# Side-chain swaps in a nanobody against a bacterial immunity protein

An aspartate on a helix of the target, a bacterial immunity protein, sits beside an arginine and near a patch of aromatic rings and prolines. The binder addressing this site is a 119-residue nanobody. All structures and binding outcomes here are computed predictions, and none comes from an experiment.

Target sequence: MSTIKDIILNESVADVLTALIPGSSYPRIDRMYVDYKFEVIKSGELQRTFEKLFADGVFATDNNGHPIKGPKWVAPGFVTSKKYGPAS

Starting nanobody: EVQLVESGGGLVQPGGSLRLSCAASGFTLRLSYMSWVRQAPGKGLEWIGRIIMGYGIDYNPSLKSLVTISRDNSKNTLYLQMNSLRAEDTATYYCARALSSLIDLFDIWGQGTTVTVSS

The predicted pose of the binder on its target:
Amino acid sequence: MSTIKDIILNESVADVLTALIPGSSYPRIDRMYVDYKFEVIKSGELQRTFEKLFADGVFATDNNGHPIKGPKWVAPGFVTSKKYGPAS
Amino acid sequence: EVQLVESGGGLVQPGGSLRLSCAASGFTLRLSYMSWVRQAPGKGLEWIGRIIMGYGIDYNPSLKSLVTISRDNSKNTLYLQMNSLRAEDTATYYCARALSSLIDLFDIWGQGTTVTVSS
Repeated sequence: MSTIKDIILNESVADVLTALIPGSSYPRIDRMYVDYKFEVIKSGELQRTFEKLFADGVFATDNNGHPIKGPKWVAPGFVTSKKYGPAS
Repeated sequence: EVQLVESGGGLVQPGGSLRLSCAASGFTLRLSYMSWVRQAPGKGLEWIGRIIMGYGIDYNPSLKSLVTISRDNSKNTLYLQMNSLRAEDTATYYCARALSSLIDLFDIWGQGTTVTVSS
């Protein structure tokens, strides 16, 4: 079972997006949810959470229209605690 | 409430051009996957292309030379520019919001706008 699969299955949608978007992209994360937790896509939860993170100031937009860390961005607990750390 | 409203359809001569508009309300267009889809009379749905937020635009390869998708974020509006139109481009044109980049799972549809290409 991959580390990405474990993150998708165990962490909140808000925490996953907050942690992974700065080093990746929304389309890449949506593909992970399609693969591992499709109900998050089907219910519209991923889309609603993404929009809310912009409204809350967790993300801002760069000159190319991509999400970047906003003024209220804080690394989620699973990142700071290294829950899925470099164990491999 | 969320809504998509297409406009700009009409009668056009072969070889002509049209720009269709899709005004979105109740959600932020630039934070969404948006698609253009068409349906010719008596035919199934044909996907035209999609805009993937700020990450680019995917086109149906068979239509890529004929169409350009663009967006005006300040107006929350999606556009479809069509050039060199032919009789086979006669169809009802829809915009739709998709919930995924991989799967055509559309949760919001516009009412459609009809384009007729005839001399």

Numbering is sequential along each chain and follows no antibody scheme. At the start, binder Tyr33, Ser100 and Ser101 hydrogen-bond to the aspartate, target Asp30. Binder Leu31, Met53 and Tyr55 cover the patch around target Tyr26, Pro27 and Phe50. Each mutant carries swaps in the current lead, the best design so far, which is initially the starting nanobody.

(1) For G54H+Y55F+I103G, predicted binding is much weaker than for the current lead. The swaps enlarge Gly54, whose backbone bonds to target His66, remove the hydroxyl of Tyr55, and delete the side chain resting on target Val34 and Phe38. The mutant cannot be placed reliably, and no single swap can be blamed.

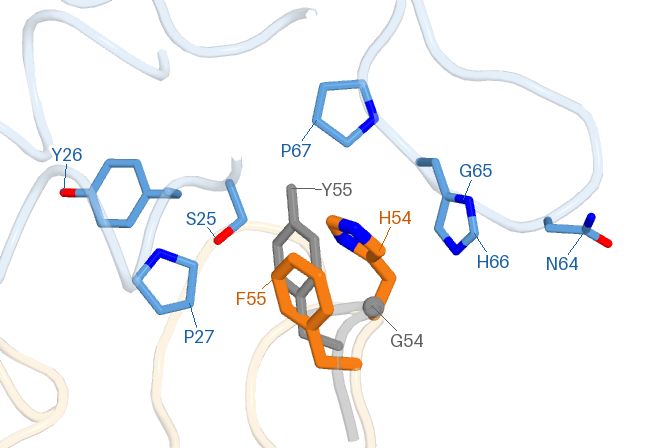
Y55F and G54H near target Pro27, Gly65 and His66, with old side chains gray, new ones orange and target residues blue. Here and below, any dashes link polar atoms that lie close in one sampled model; only those that persist from model to model count as bonds in the text.

(2) The computed affinity of S100R falls far below that of the current lead. Binder Ser100 hydrogen-bonds to target Asp30, whereas the arginine mutant has no dependable pose. Although arginine complements the acid's charge, it is probably too long to replace a short hydroxyl contact.

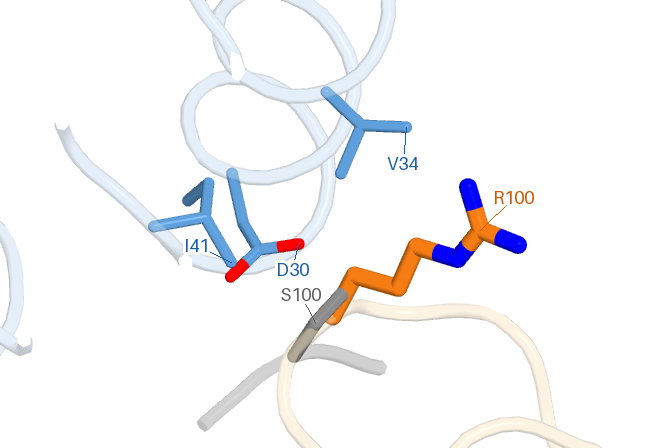
S100R beside target Asp30, Val34 and Ile41.

(3) With F27N+Y55E+I103P, modelled binding gets much worse. Binder Phe27 only grazes target Glu51, but Tyr55 lies against target Ser25, Pro27 and His66, and Ile103 against Val34 and Phe38. Losing the ring at 55 or constraining CDR3 with proline could each be costly, though no reliable complex emerges to show this.

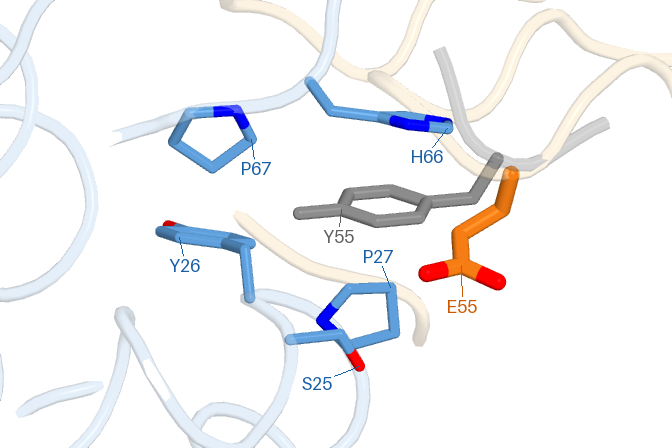
Y55E near target Ser25, Pro27 and His66.

(4) Against the target, Y33V+L102K makes a far better predicted binder and becomes the current lead. Val33 gives up the tyrosine's contacts with target Tyr26 and Asp30. Lys102 keeps the leucine's contact with target Arg31 and adds Pro27, but brings like charges together. Elsewhere, binder Tyr55 gains packing against target Tyr26 and Pro67 and a bond to the Tyr26 backbone, while binder Ile103 leaves target Val34. These mixed changes do not clearly explain the gain, and neither swap is tested alone.

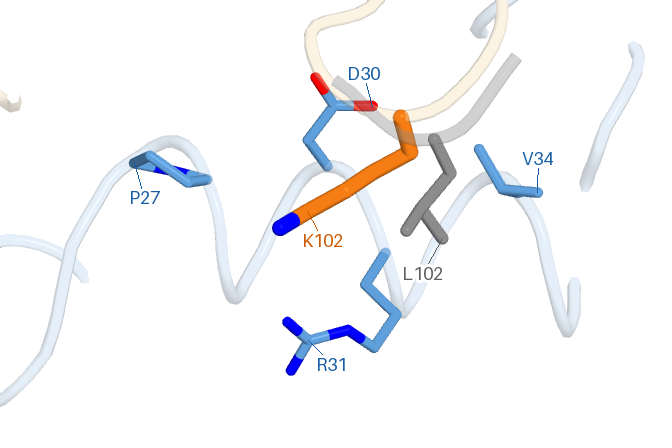
L102K beside target Pro27, Asp30 and Arg31.

(5) R30Q+G54P, compared with the current lead, is predicted to reduce affinity sharply. In the lead, Arg30 hydrogen-bonds to target Thr61, and the Gly54 backbone to target His66. The mutant's placement is uncertain, but glutamine has less reach, and proline may distort the CDR2 turn.

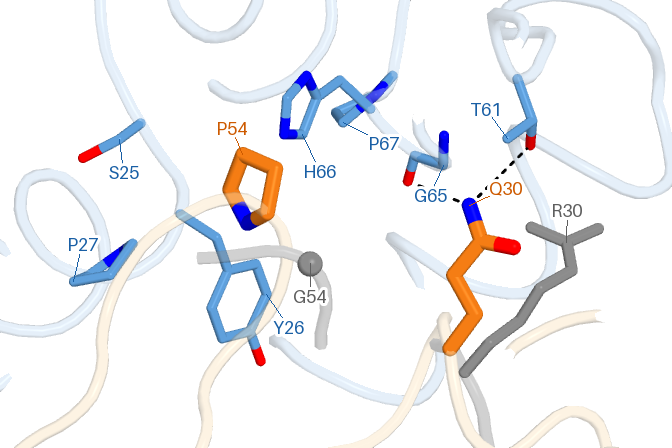
G54P and R30Q with target Thr61, Gly65 and His66.

(6) For S100H, predicted binding is greatly weakened. The serine that bonds to target Asp30 is gone, and no trustworthy pose remains. Histidine can also donate a hydrogen bond, so the result suggests that the donor's size and geometry matter here.

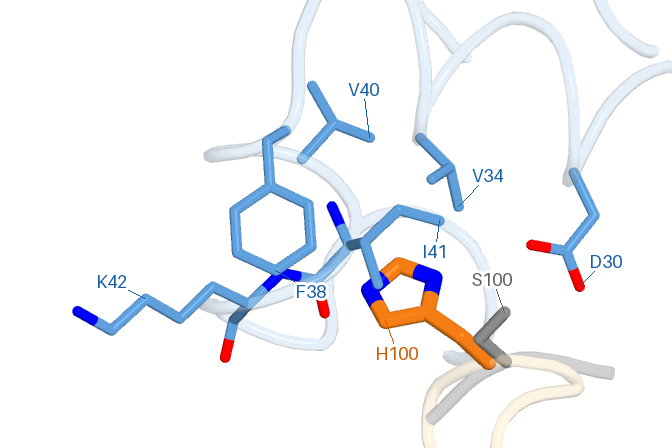
S100H laid onto the earlier design's pose, near target Asp30, Val34 and Ile41.

(7) The computed affinity of K102H improves on the current lead, and the swap is carried forward. Lys102 lies against target Pro27 and the positively charged Arg31. His102 instead hydrogen-bonds to the Pro27 backbone and rests against Asp30 and Arg31. A mostly neutral ring plausibly relieves repulsion while supplying a well-placed donor.

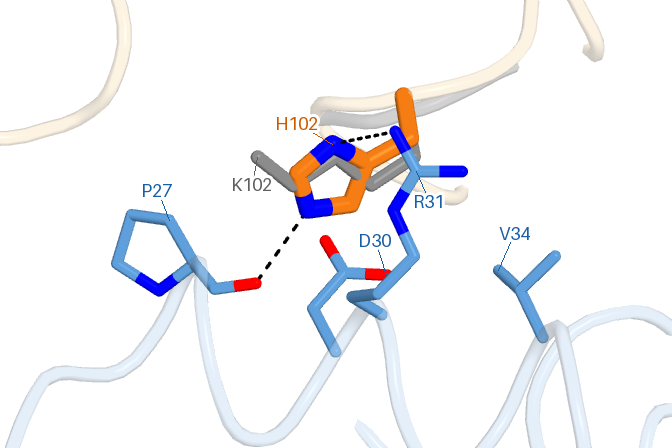
K102H beside target Pro27, Asp30 and Arg31.

(8) When it comes to L99I+S100R, modelled binding gets much worse. The lead's Leu99 touches target Lys42 and its Ser100 bonds to target Asp30, but the mutant's contacts cannot be assigned. S100R is damaging alone in mutant 2 and may well account for this loss too.

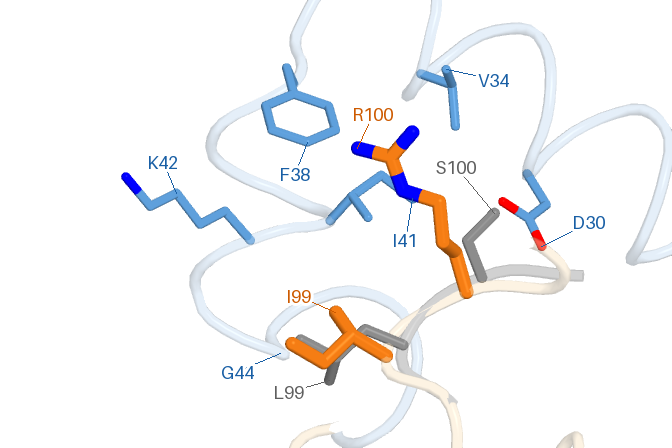
S100R and L99I laid onto the earlier design's pose, near target Asp30, Ile41 and Lys42.

(9) S101G+H102S+L105A makes a far worse predicted binder. Gly101 keeps the backbone bond to target Asp30 but lacks the serine's side-chain bond. Ser102 loses the bond to target Pro27 and only brushes the helix. Ala105 drops the leucine's marginal contacts, and binder Leu99 leaves target Lys42. Together, the smaller side chains appear to loosen the hold of CDR3.

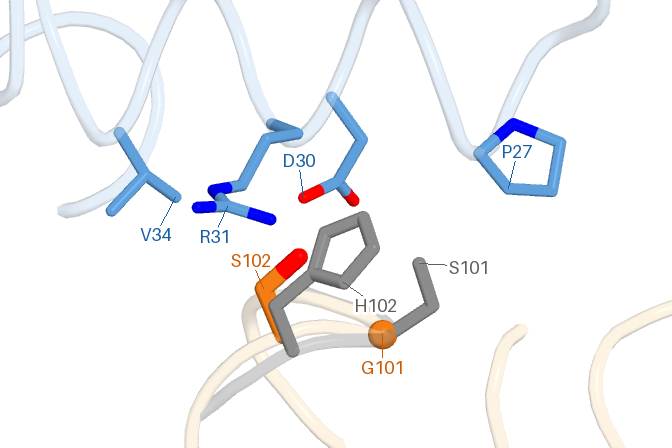
H102S and S101G with target Pro27, Asp30 and Arg31.

(10) S101T, compared with the current lead, is predicted to reduce affinity. Thr101 retains the serine's backbone and side-chain bonds to target Asp30 and adds packing against Tyr26, Pro27 and Asp30. The contacts do not explain the decline, although the extra methyl group may crowd a close fit.

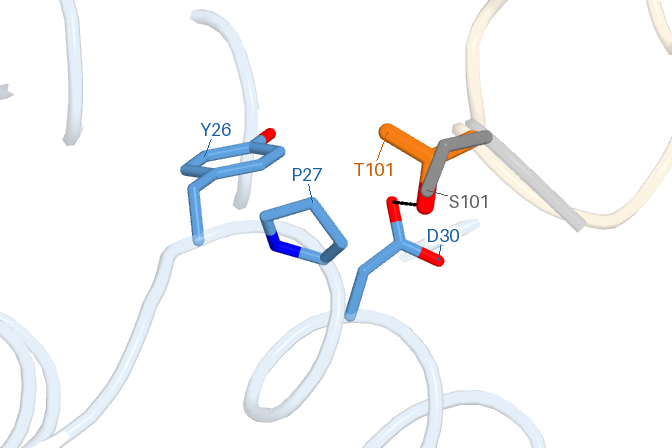
S101T beside target Tyr26, Pro27 and Asp30.

(11) For Y55R+S100R, predicted binding is much weaker, with no settled pose. The lead's Tyr55 nestles among target Ser25, Tyr26, Pro27, His66 and Pro67, a surface that seems suited to a flat ring. Because the unfavorable S100R is also present, the cost of Y55R itself is unknown.

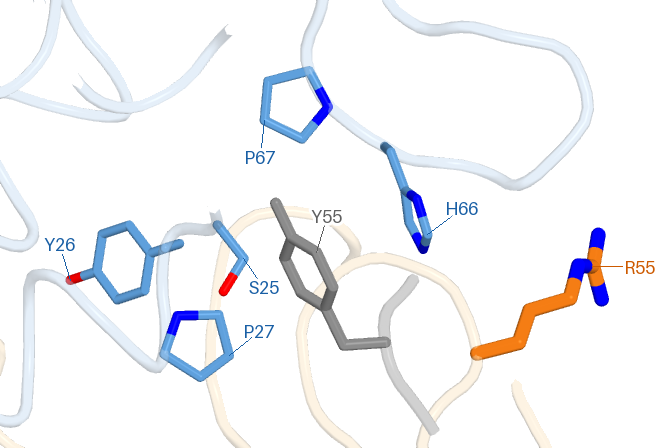
Y55R laid onto the earlier design's pose, near target Tyr26, Pro27 and His66.

(12) The computed affinity of S32L+H102D declines steeply, and the complex is poorly defined. Binder Ser32 only skims target Gln47, whereas His102 bonds to the target Pro27 backbone. A charged aspartate cannot donate that bond and may be repelled by target Asp30, though the bulk of Leu32 could also contribute.

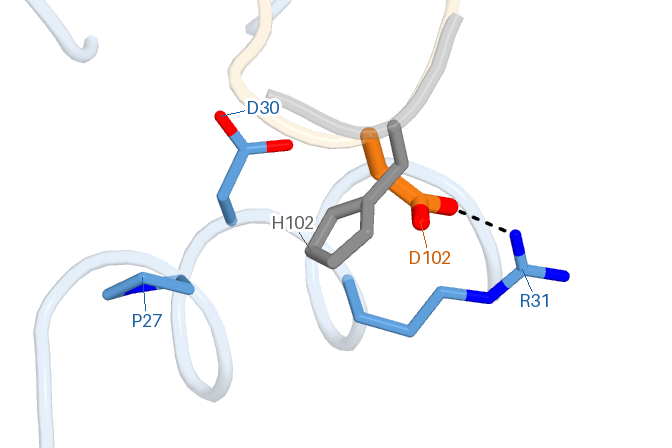
H102D near target Pro27, Asp30 and Arg31.

(13) With M53V+Y55V+S100G, modelled binding gets much worse. Short valines replace Met53, which lies against target Tyr26 and Phe50, and the broadly engaged Tyr55. Gly100 lacks the hydroxyl that bonds to target Asp30. No credible pose results, and the effects cannot be separated.

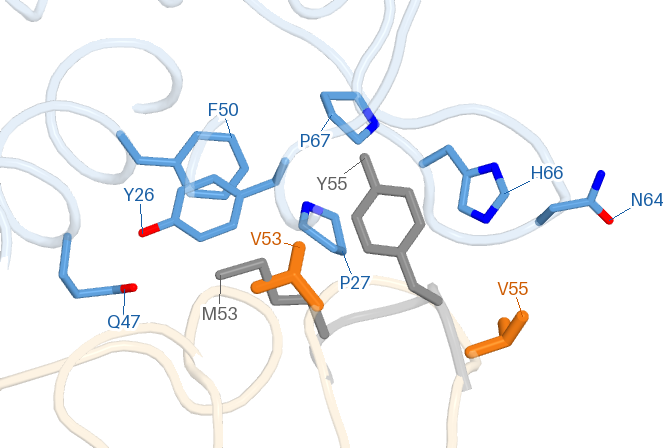
Y55V and M53V laid onto the earlier design's pose, near target Tyr26, Phe50 and His66.

(14) Against the target, F27Y+L31Y makes a far worse predicted binder. Binder Phe27 is peripheral, but Leu31 fits against target Phe50, Glu51 and Phe54. Tyrosine may be too large for that spot, a tentative reading given the paired swaps and the mutant's uncertain position.

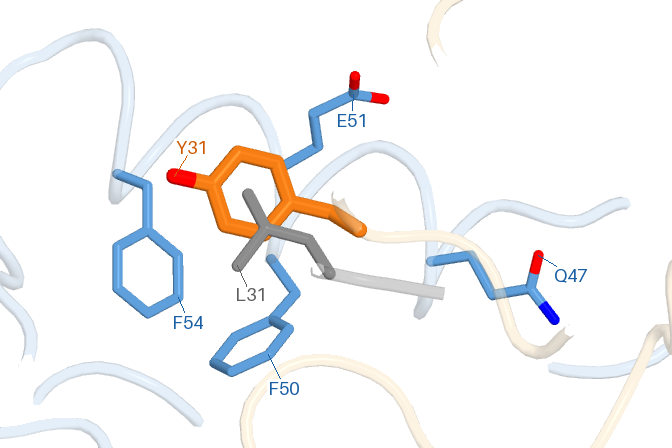
L31Y beside target Gln47, Phe50, Glu51 and Phe54.

(15) V33Y+I52F+G56P is predicted to enhance affinity and becomes the current lead. The restored Tyr33 regains target Tyr26 and the bond to Asp30. Whereas Ile52 hardly reaches target Pro27, Phe52 lies against Tyr26, Pro27 and Phe50. Pro56, like the glycine before it, makes no lasting contact. Binder Met53 shifts from target Tyr26 toward Phe54, Gly65 and Pro67, and binder Tyr55 loses target Ser25 and its bond to Tyr26. Fuller aromatic packing is a plausible cause, but no swap is isolated.

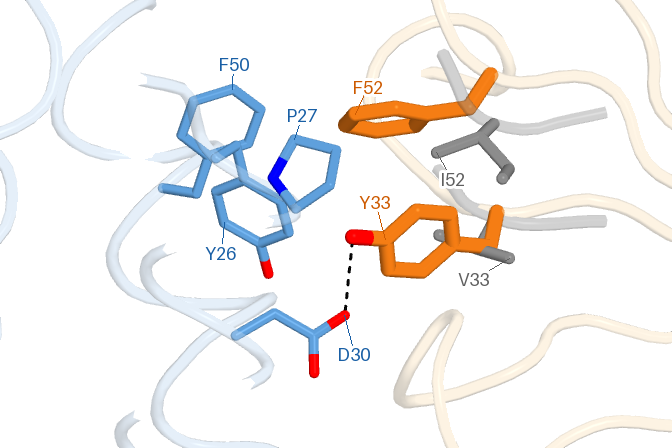
I52F and V33Y with target Tyr26, Pro27, Asp30 and Phe50.

(16) For L31H+L99M, predicted binding is weakened. His31 gains a hydrogen bond to target Glu51 but loses the leucine's contact with Phe50. Met99 keeps target Ile41 and trades Gly44 for Lys42 and Gln47. Binder Thr28, Arg30 and Ser32 lose hydrogen bonds to target Glu51, Thr61 and Gln47, respectively, suggesting that CDR1 sits less well overall.

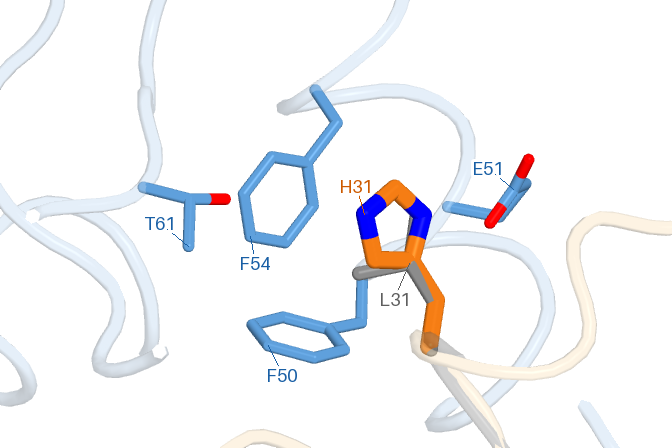
L31H near target Phe50, Glu51, Phe54 and Thr61.

(17) The computed affinity of S32T+G54P drops far below that of the current lead. Thr32 touches target Gln47 without the serine's hydrogen bond. Pro54 presses against target Gly65 and His66 but loses the glycine's backbone bond to Gly65. Binder Leu31 and Met53 also leave target Phe50 and Phe54, respectively, and the new packing apparently fails to compensate.

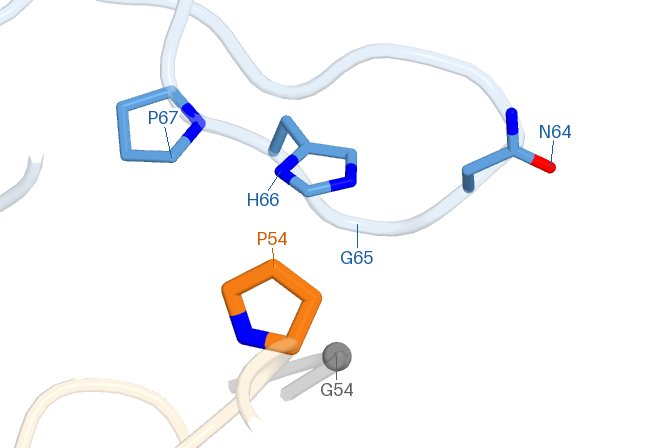
G54P beside target Asn64, Gly65, His66 and Pro67.

(18) With G54N+H102S, modelled binding gets much worse. Asn54 bonds to the backbone of target Asn64 in place of the glycine's pairing with Gly65, and binder Met53 loses target Phe54 and Gly65. Ser102 again forfeits the bond to target Pro27. Either swap could drive the loss.

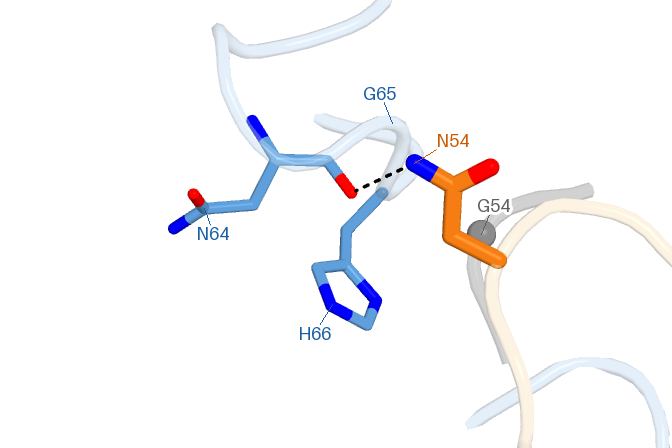
G54N beside target Asn64, Gly65 and His66.

(19) P56G+S101L+H102L makes a worse predicted binder. Position 56 still has no steady contact. Leu101 keeps only the backbone bond to target Asp30, and Leu102 touches target Arg31 without bonding to Pro27. The loss of these side-chain hydrogen bonds is a likely cause, though a more flexible CDR2 may contribute.

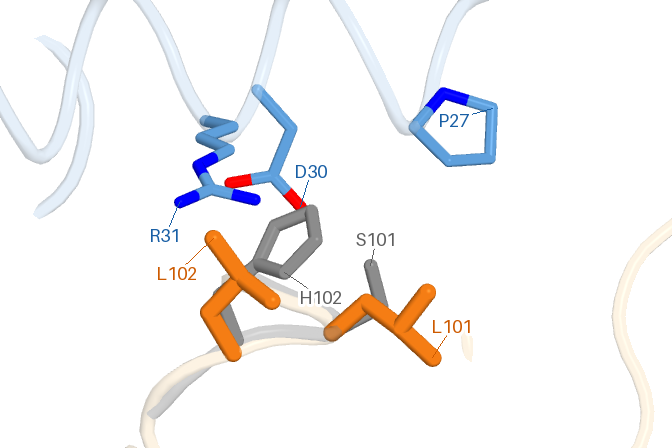
H102L and S101L with target Pro27, Asp30 and Arg31.

The best design overall is mutant 15, which differs from the start by I52F+G56P+L102H, with position 33 back at tyrosine. It is predicted to bind far better than the starting nanobody, and its interface is modelled with confidence.

Final nanobody: EVQLVESGGGLVQPGGSLRLSCAASGFTLRLSYMSWVRQAPGKGLEWIGRIFMGYPIDYNPSLKSLVTISRDNSKNTLYLQMNSLRAEDTATYYCARALSSHIDLFDIWGQGTTVTVSS

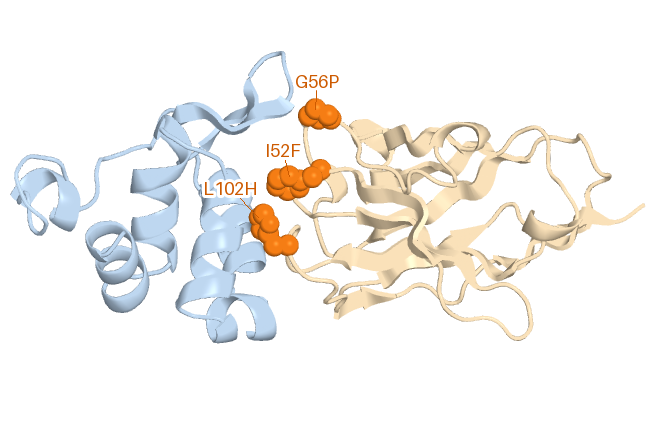
The final complex, with the target pale blue, the binder pale orange and the side chains that differ from the start as orange spheres.

The predictions favor a binder that surrounds target Asp30 with hydroxyl groups, especially those of Ser100 and Ser101. Single swaps argue against arginine or histidine at 100 and even threonine at 101. At 102 they favor histidine, which bonds to the target Pro27 backbone, over lysine, which puts a positive charge beside target Arg31. Binder Tyr33 also bonds to Asp30 but appears dispensable, since improved designs occur with and without it.

On the patch formed by target Tyr26, Pro27, Phe50 and Phe54, the favored design places nonpolar and aromatic side chains: Leu31, Phe52, Met53 and Tyr55. Its Gly54 pairs backbone to backbone with target Gly65, and its Thr28, Arg30 and Ser32 add hydrogen bonds from CDR1. The evidence for these positions is less direct, resting on contacts and combined swaps. Within that limit, the predictions favor keeping glycine at 54 and leucine at 31, and avoiding small or charged replacements for Tyr55 and serine or aspartate at 102.